The binder covers a patch on a glutaredoxin family protein where helical segments meet neighbouring loops. One helix presents a glutamate and two adjacent methionines, while the loops beside it offer small side chains and exposed backbone groups available for hydrogen bonding.

Target sequence: MHNDNSIKTLRNRVVAARPDLGNIENIDQWWLLGTTGCHLCDVATQLLTQFQAVQPITYQYVDIADFDESLMMEFATSIPVLLTKTQRLDYPFSVMDLQQLLAS

The binder is a nanobody (VHH) with this starting sequence: QVQLVETGGGLVQPGGSLKLSCAASGSISDFNFMGWYRQAPGKQRELVATMRKDGKIYSEDSVKGRFTISRDNAKNTVYLQMNSLKPEDTAVYYCNAIRYDYLREVYWGQGTQVTVSS

Residues are numbered sequentially along each chain, not by an antibody scheme. All structures and binding outcomes here come from prediction, and none is measured.

In the starting model, binder residues Phe33, Tyr37, Leu47 and Thr50 gather around target Met73. Ile98, Tyr100, Arg104 and Val106 of the third binding loop, CDR3, meet the target loop running from Ala76 to Ile79. Each step makes one mutation in the current lead, initially this starting design, and is judged against it.

The first step, T50G in CDR2, gives a poorer predicted binder and is not kept. Binder Thr50 rests against target Met73, whereas the glycine variant cannot be placed on the target with confidence. Removing the side chain probably leaves a gap beside the methionine and may also loosen the binder's backbone.

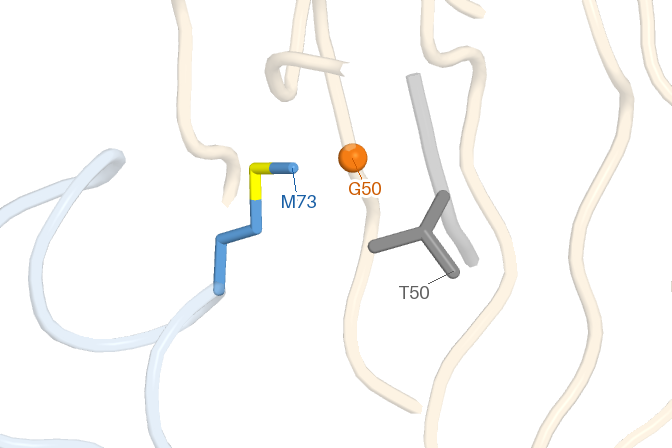
T50G beside target Met73, with the old side chain in gray, the new residue in orange and the target in blue. Dashes in these pictures mark polar contacts in a single prediction; the discussion ignores those that don't recur across predictions.

R104F, in CDR3, is far inferior by the score. Binder Arg104 hydrogen-bonds to the backbone of target Thr77, Ser78, Ile79 and Tyr91 and lies against Ser78. Phenylalanine has no side-chain donors to offer this polar site, which may be why no reliable complex emerges. The arginine stays.

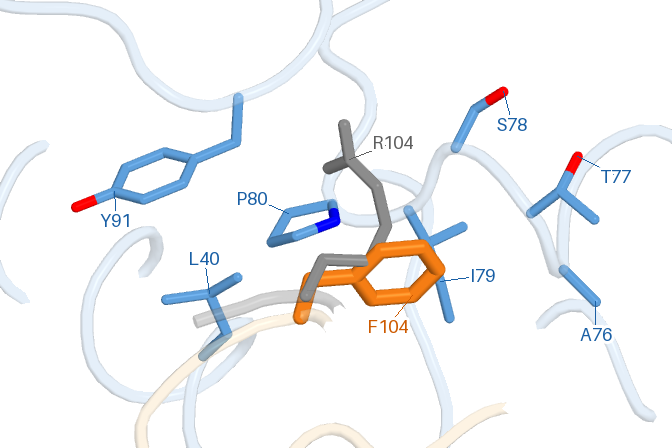
R104F laid onto the earlier design's pose, with target Thr77, Ser78, Ile79 and Tyr91.

R52P, in CDR2, is predicted to destabilize the complex severely and is discarded. Binder Arg52 only grazes target Ala65, so its contacts do not explain the size of the loss. The variant's placement is uncertain, and proline, with its restricted backbone and missing amide hydrogen, may distort the loop.

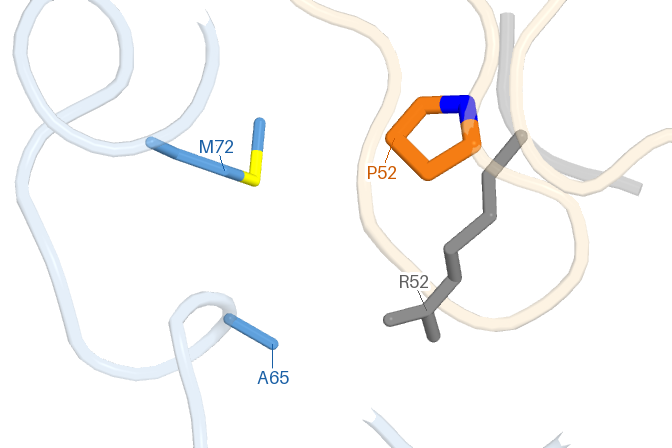
R52P near target Ala65 and Met72.

Y102N, in CDR3, leaves predicted binding about the same, and the current lead retains tyrosine. Both side chains make only glancing contact with target His39 and Leu40. That a small amide can stand in for an aromatic ring suggests that this position contributes little in the starting design.

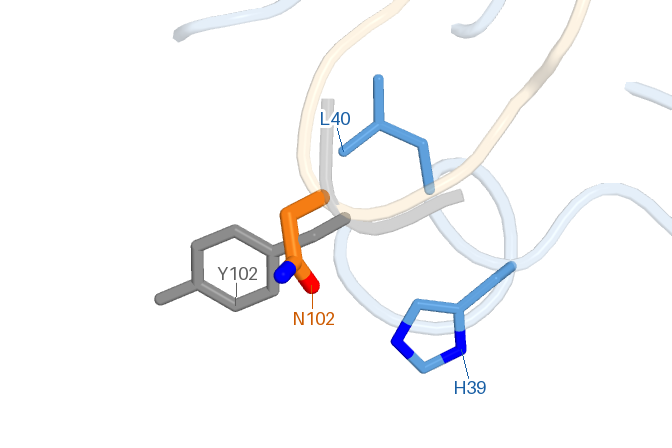
Y102N next to target His39 and Leu40.

R104L makes a much poorer predicted binder and is set aside. Leucine can mimic the hydrocarbon stem of binder Arg104, but not the guanidinium tip suited to bonding with the target backbone, and the model finds no dependable binding arrangement. An aliphatic group appears to be no more of a substitute than a phenyl ring.

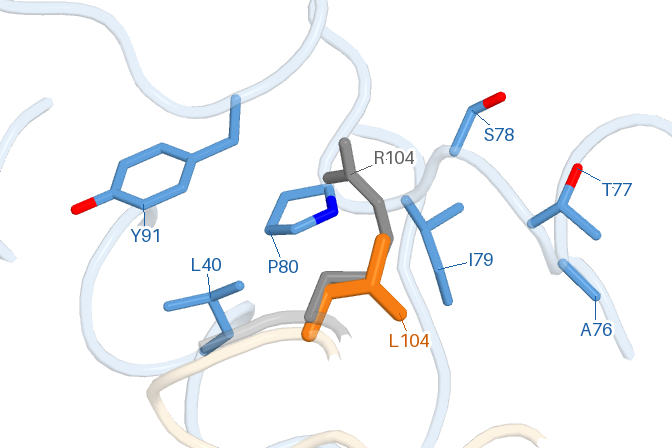
R104L superimposed on the earlier design's pose, with target Ala76 to Pro80 and Tyr91.

With F33Y, in CDR1, the design is markedly inferior by the score, so the current lead stands. Binder Phe33 sits against target Met72, Met73 and Ala76, all nonpolar. The tyrosine variant has no well-defined position on the target, plausibly because its hydroxyl adds length and polarity where neither is easily accommodated.

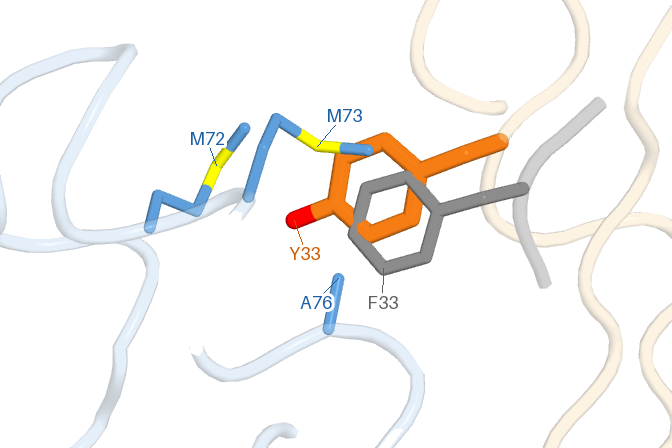
F33Y among target Met72, Met73 and Ala76.

I98V, in CDR3, is predicted to destabilize the complex and is dropped. Binder Ile98 contacts target Ala76 and Thr77, while the valine model is too uncertain for contacts to be assigned. Valine is similarly branched and hydrophobic but one carbon smaller, so reach towards these small target residues seems to matter.

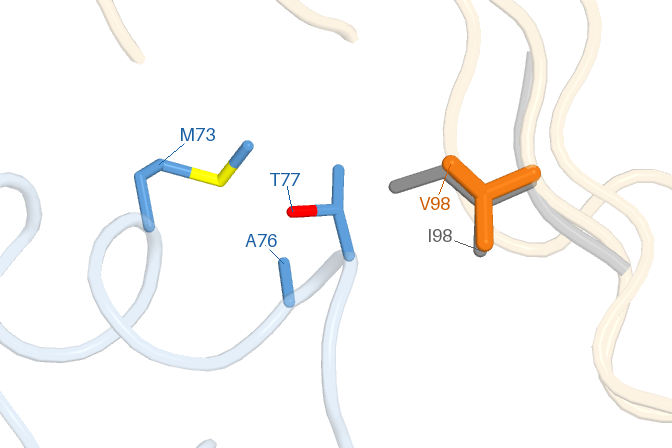
I98V facing target Met73, Ala76 and Thr77.

Y100R, also in CDR3, yields a far poorer predicted binder and is not adopted. Binder Tyr100 nestles against target Cys38, Ala76 and Ile79, hydrogen-bonds to the Ala76 backbone, and pairs its own backbone with that of target His39. Arginine gives no trustworthy pose. A flexible, charged chain is probably ill suited to the largely nonpolar space that the ring fills.

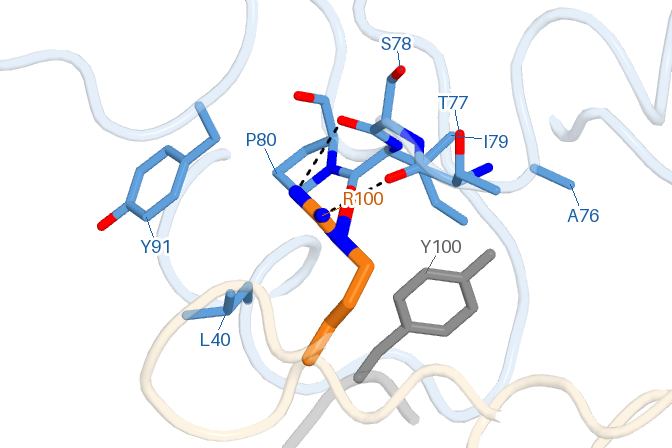
Y100R with target Leu40, Ala76 to Pro80 and Tyr91.

I98T is far inferior by the score, and isoleucine remains. Threonine keeps the branching of binder Ile98, but it is shorter and brings a hydroxyl to the surface that meets target Ala76 and Thr77. The variant does not dock convincingly. Since threonine is close to valine in size, the larger loss suggests an added cost of polarity.

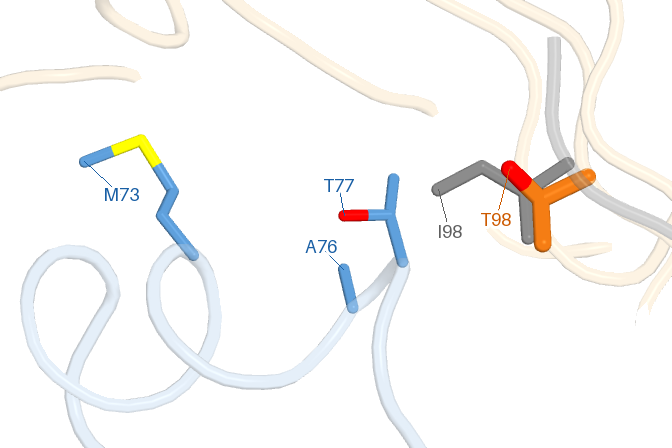
I98T alongside target Met73, Ala76 and Thr77.

Y58W, in CDR2, produces a better predicted binder, which becomes the current lead. Binder Tyr58 lies against target Glu69 and Met72, and tryptophan keeps both contacts while extending to Ala65. Elsewhere, binder Arg52 gains a hydrogen bond to target Thr35 and a salt bridge with Asp63, and binder Arg104 settles against target Thr77. Binder Phe33 loses contact with target Met73, as does binder Ile98 with target Thr77. The benefit may come from the broader ring, the accompanying shifts, or both.

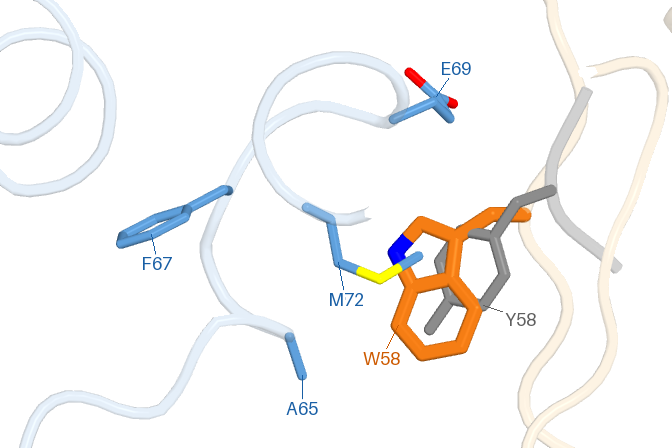
Y58W against target Ala65, Phe67, Glu69 and Met72.

Y100W is predicted to destabilize the complex and is not carried forward. Tryptophan preserves the tyrosine's packing and its bond to the target Ala76 backbone, and it also reaches Thr35, but the backbone pairing with His39 disappears. Binder Phe33 trades target Ala76 for Met73, and binder Arg52 picks up target Glu69 and Met72. Meanwhile, binder Asn32 loses its bond to target Gly37, and binder Tyr37 leaves target Met73. The larger ring seems to shift the interface into a less favorable fit.

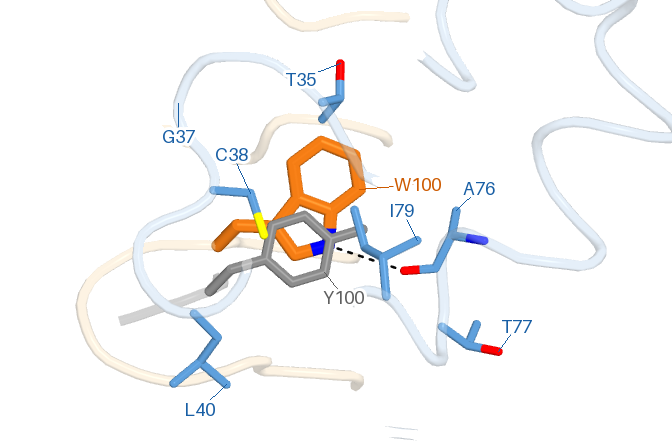
Y100W surrounded by target Thr35, Gly37, Cys38, Ala76 and Ile79.

F33I is superior by the score and joins Y58W in the current lead. Binder Phe33 touches target Met72 and Ala76, whereas isoleucine engages both Met72 and Met73. Binder Arg52 gains a hydrogen bond to the target Ala65 backbone, a salt bridge with Glu69 and contact with Met72. In exchange, binder Asn32, Tyr37 and Leu47 lose their respective contacts with target Gly37, Met73 and Glu69. A compact aliphatic group may fit the methionines more comfortably and let CDR2 settle against the target.

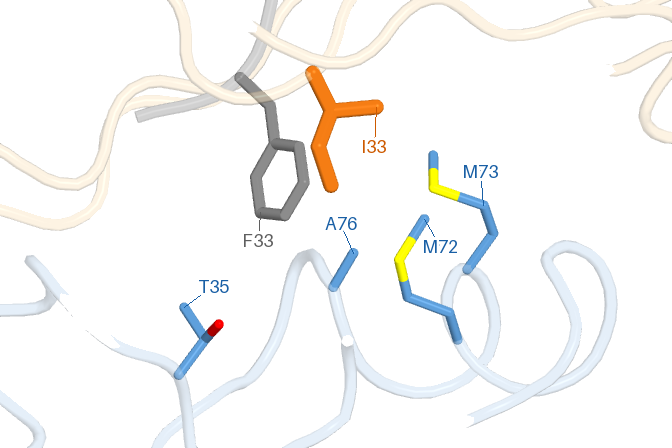
F33I with target Thr35, Met72, Met73 and Ala76.

I98S results in a much poorer predicted binder and is rejected. In the current lead, binder Ile98 touches both target Ala76 and Thr77, but with serine the binding mode is unresolved. Serine is both small and polar, so the result supports the view that this position needs hydrophobic bulk.

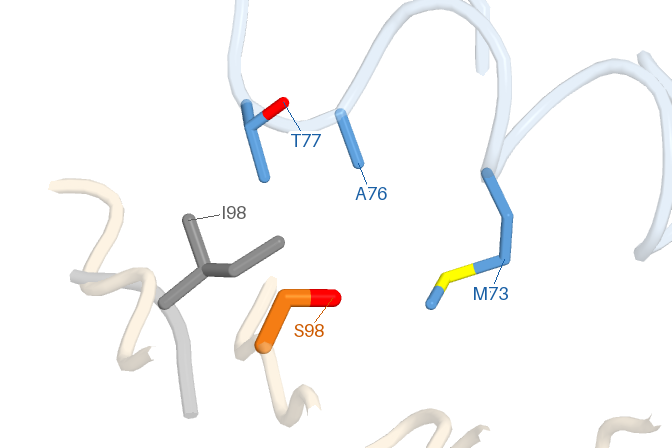
I98S near target Met73, Ala76 and Thr77.

Y100T is predicted to destabilize the complex greatly, leaving the current lead as it is. Binder Tyr100 now lies against target Thr35, Cys38 and Ile79, with its hydrogen bonds to His39 and Ala76 intact. The threonine variant cannot be positioned reliably. Although it retains a hydroxyl, it is probably too short to fill the site or reach the target Ala76 backbone.

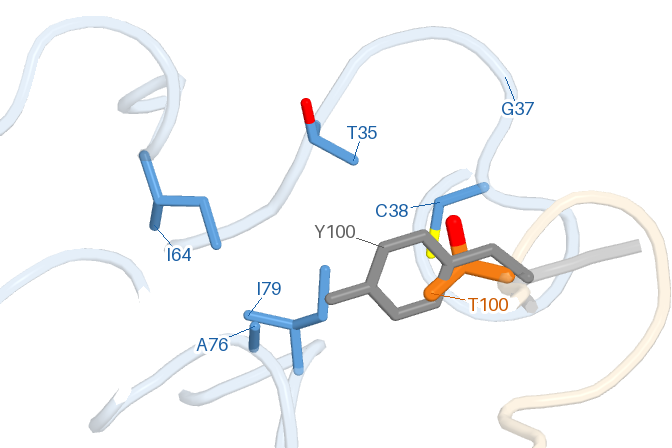
Y100T amid target Thr35, Cys38, Ala76 and Ile79.

D101G, in CDR3, is predicted to stabilize the complex and enters the current lead. Binder Asp101 only brushes target Gly37 and His39. Glycine forms a backbone-to-backbone hydrogen bond with His39, while binder Tyr100 gives up its own, so the bond moves along by one residue. Glycine's flexibility may allow a more relaxed approach, and removing a carboxylate with no evident partner could also help.

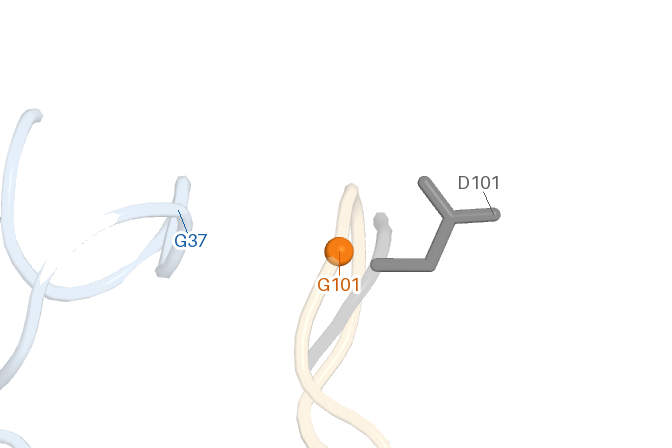
D101G beside target Gly37.

Y100W, now made alongside Ile33 and Gly101, is inferior by the score, and tyrosine is retained. Tryptophan keeps the contacts with target Thr35, Cys38 and Ile79 and the bond to the Ala76 backbone, and it adds packing against Ile64 and Ala76. The contacts therefore do not explain the loss, although the bulkier ring may introduce strain.

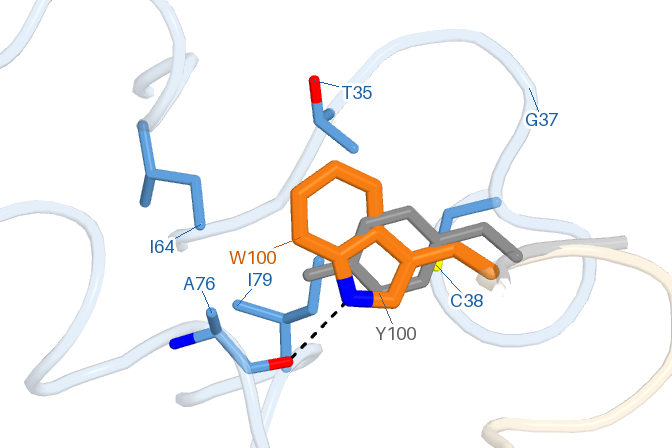
Y100W with target Thr35, Cys38, Ile64, Ala76 and Ile79.

I33L is about equivalent by the score, so the current lead keeps isoleucine. Leucine meets the same target residues, Met72 and Met73. The flexible methionine side chains can presumably adapt to either branching pattern when size and hydrophobicity are preserved.

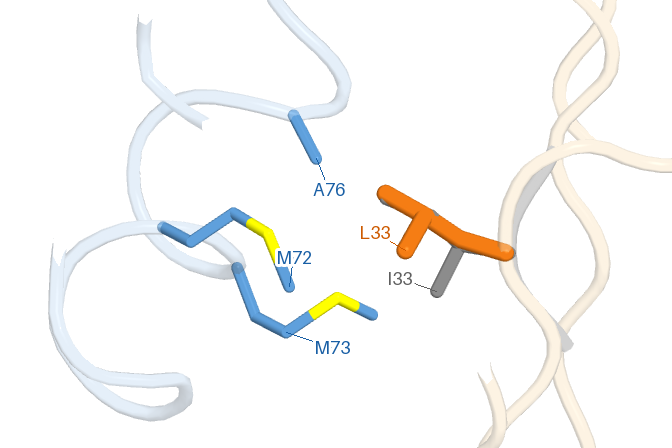
I33L facing target Met72, Met73 and Ala76.

R104Y is a far poorer predicted binder and is not kept. In the current lead, binder Arg104 hydrogen-bonds to the backbone of target Thr77, Ser78 and Ile79 and rests on Thr77 and Ser78. Tyrosine touches Thr77 and Ile79 but bonds only to Thr77. A new backbone bond between binder Gly101 and target Gly37 does not make up the difference. A hydroxyl apparently cannot span the loop as the guanidinium group does.

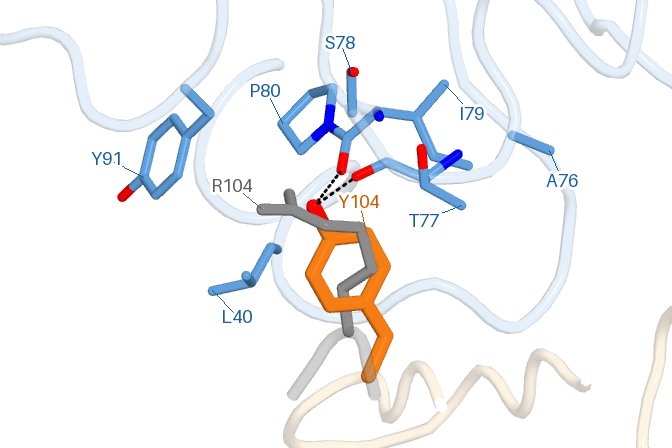
R104Y alongside target Thr77, Ser78, Ile79 and Tyr91.

Y100D is predicted to destabilize the complex sharply and is discarded. It removes the binder ring that lies against target Thr35, Cys38 and Ile79, and no credible bound arrangement is found. Aspartate is short, costly to bury and unable to donate a side-chain hydrogen bond to the target Ala76 backbone, any of which could contribute.

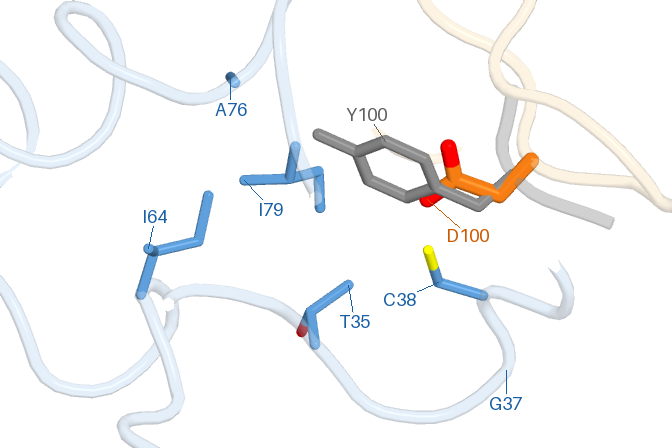
Y100D among target Thr35, Cys38, Ala76 and Ile79.

The best design overall is F33I/Y58W/D101G, a far better predicted binder than the starting nanobody, with a confidently modelled interface.

Final sequence: QVQLVETGGGLVQPGGSLKLSCAASGSISDFNIMGWYRQAPGKQRELVATMRKDGKIWSEDSVKGRFTISRDNAKNTVYLQMNSLKPEDTAVYYCNAIRYGYLREVYWGQGTQVTVSS

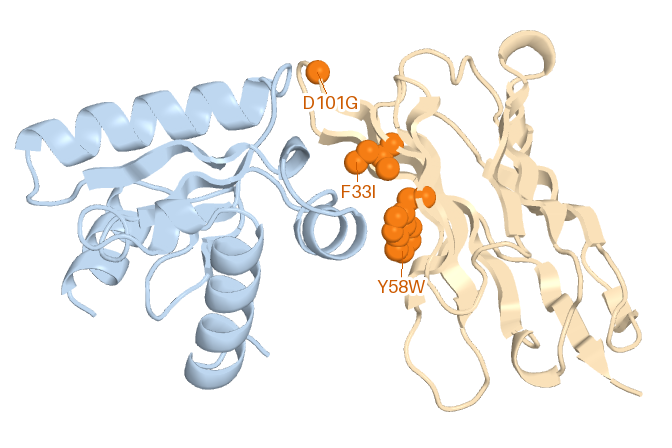
The whole final complex, with the target in pale blue, the binder in pale orange and the F33I/Y58W/D101G positions as orange spheres.

Against the target's helical surface, the predictions favor nonpolar packing bordered by positive charge. Binder position 33 does best with a medium aliphatic side chain, isoleucine or leucine, over target Met72 and Met73, while binder Leu47 and Thr50 also cover Met73. Tryptophan is preferred to tyrosine at binder position 58, where it lies against target Glu69 in the final model. Binder Arg52 and Lys56 form salt bridges with that glutamate, although no step isolates the value of these charges.

Against the target's loops, the predictions favor a closely sized CDR3 that bonds to exposed backbone. On the binder, this means the full hydrophobic side chain of Ile98, the ring and hydroxyl of Tyr100, and the guanidinium of Arg104, with glycine at 101 pairing with the backbone of target His39. Binder position 102 tolerates asparagine in the starting design.

The changes to avoid in the binder, by these predictions, are tyrosine at 33, glycine at 50, proline at 52, smaller or polar residues at 98, and aromatic or aliphatic replacements for Arg104. At position 100, short or charged side chains are strongly disfavored, and even tryptophan falls behind tyrosine despite packing against more of the target.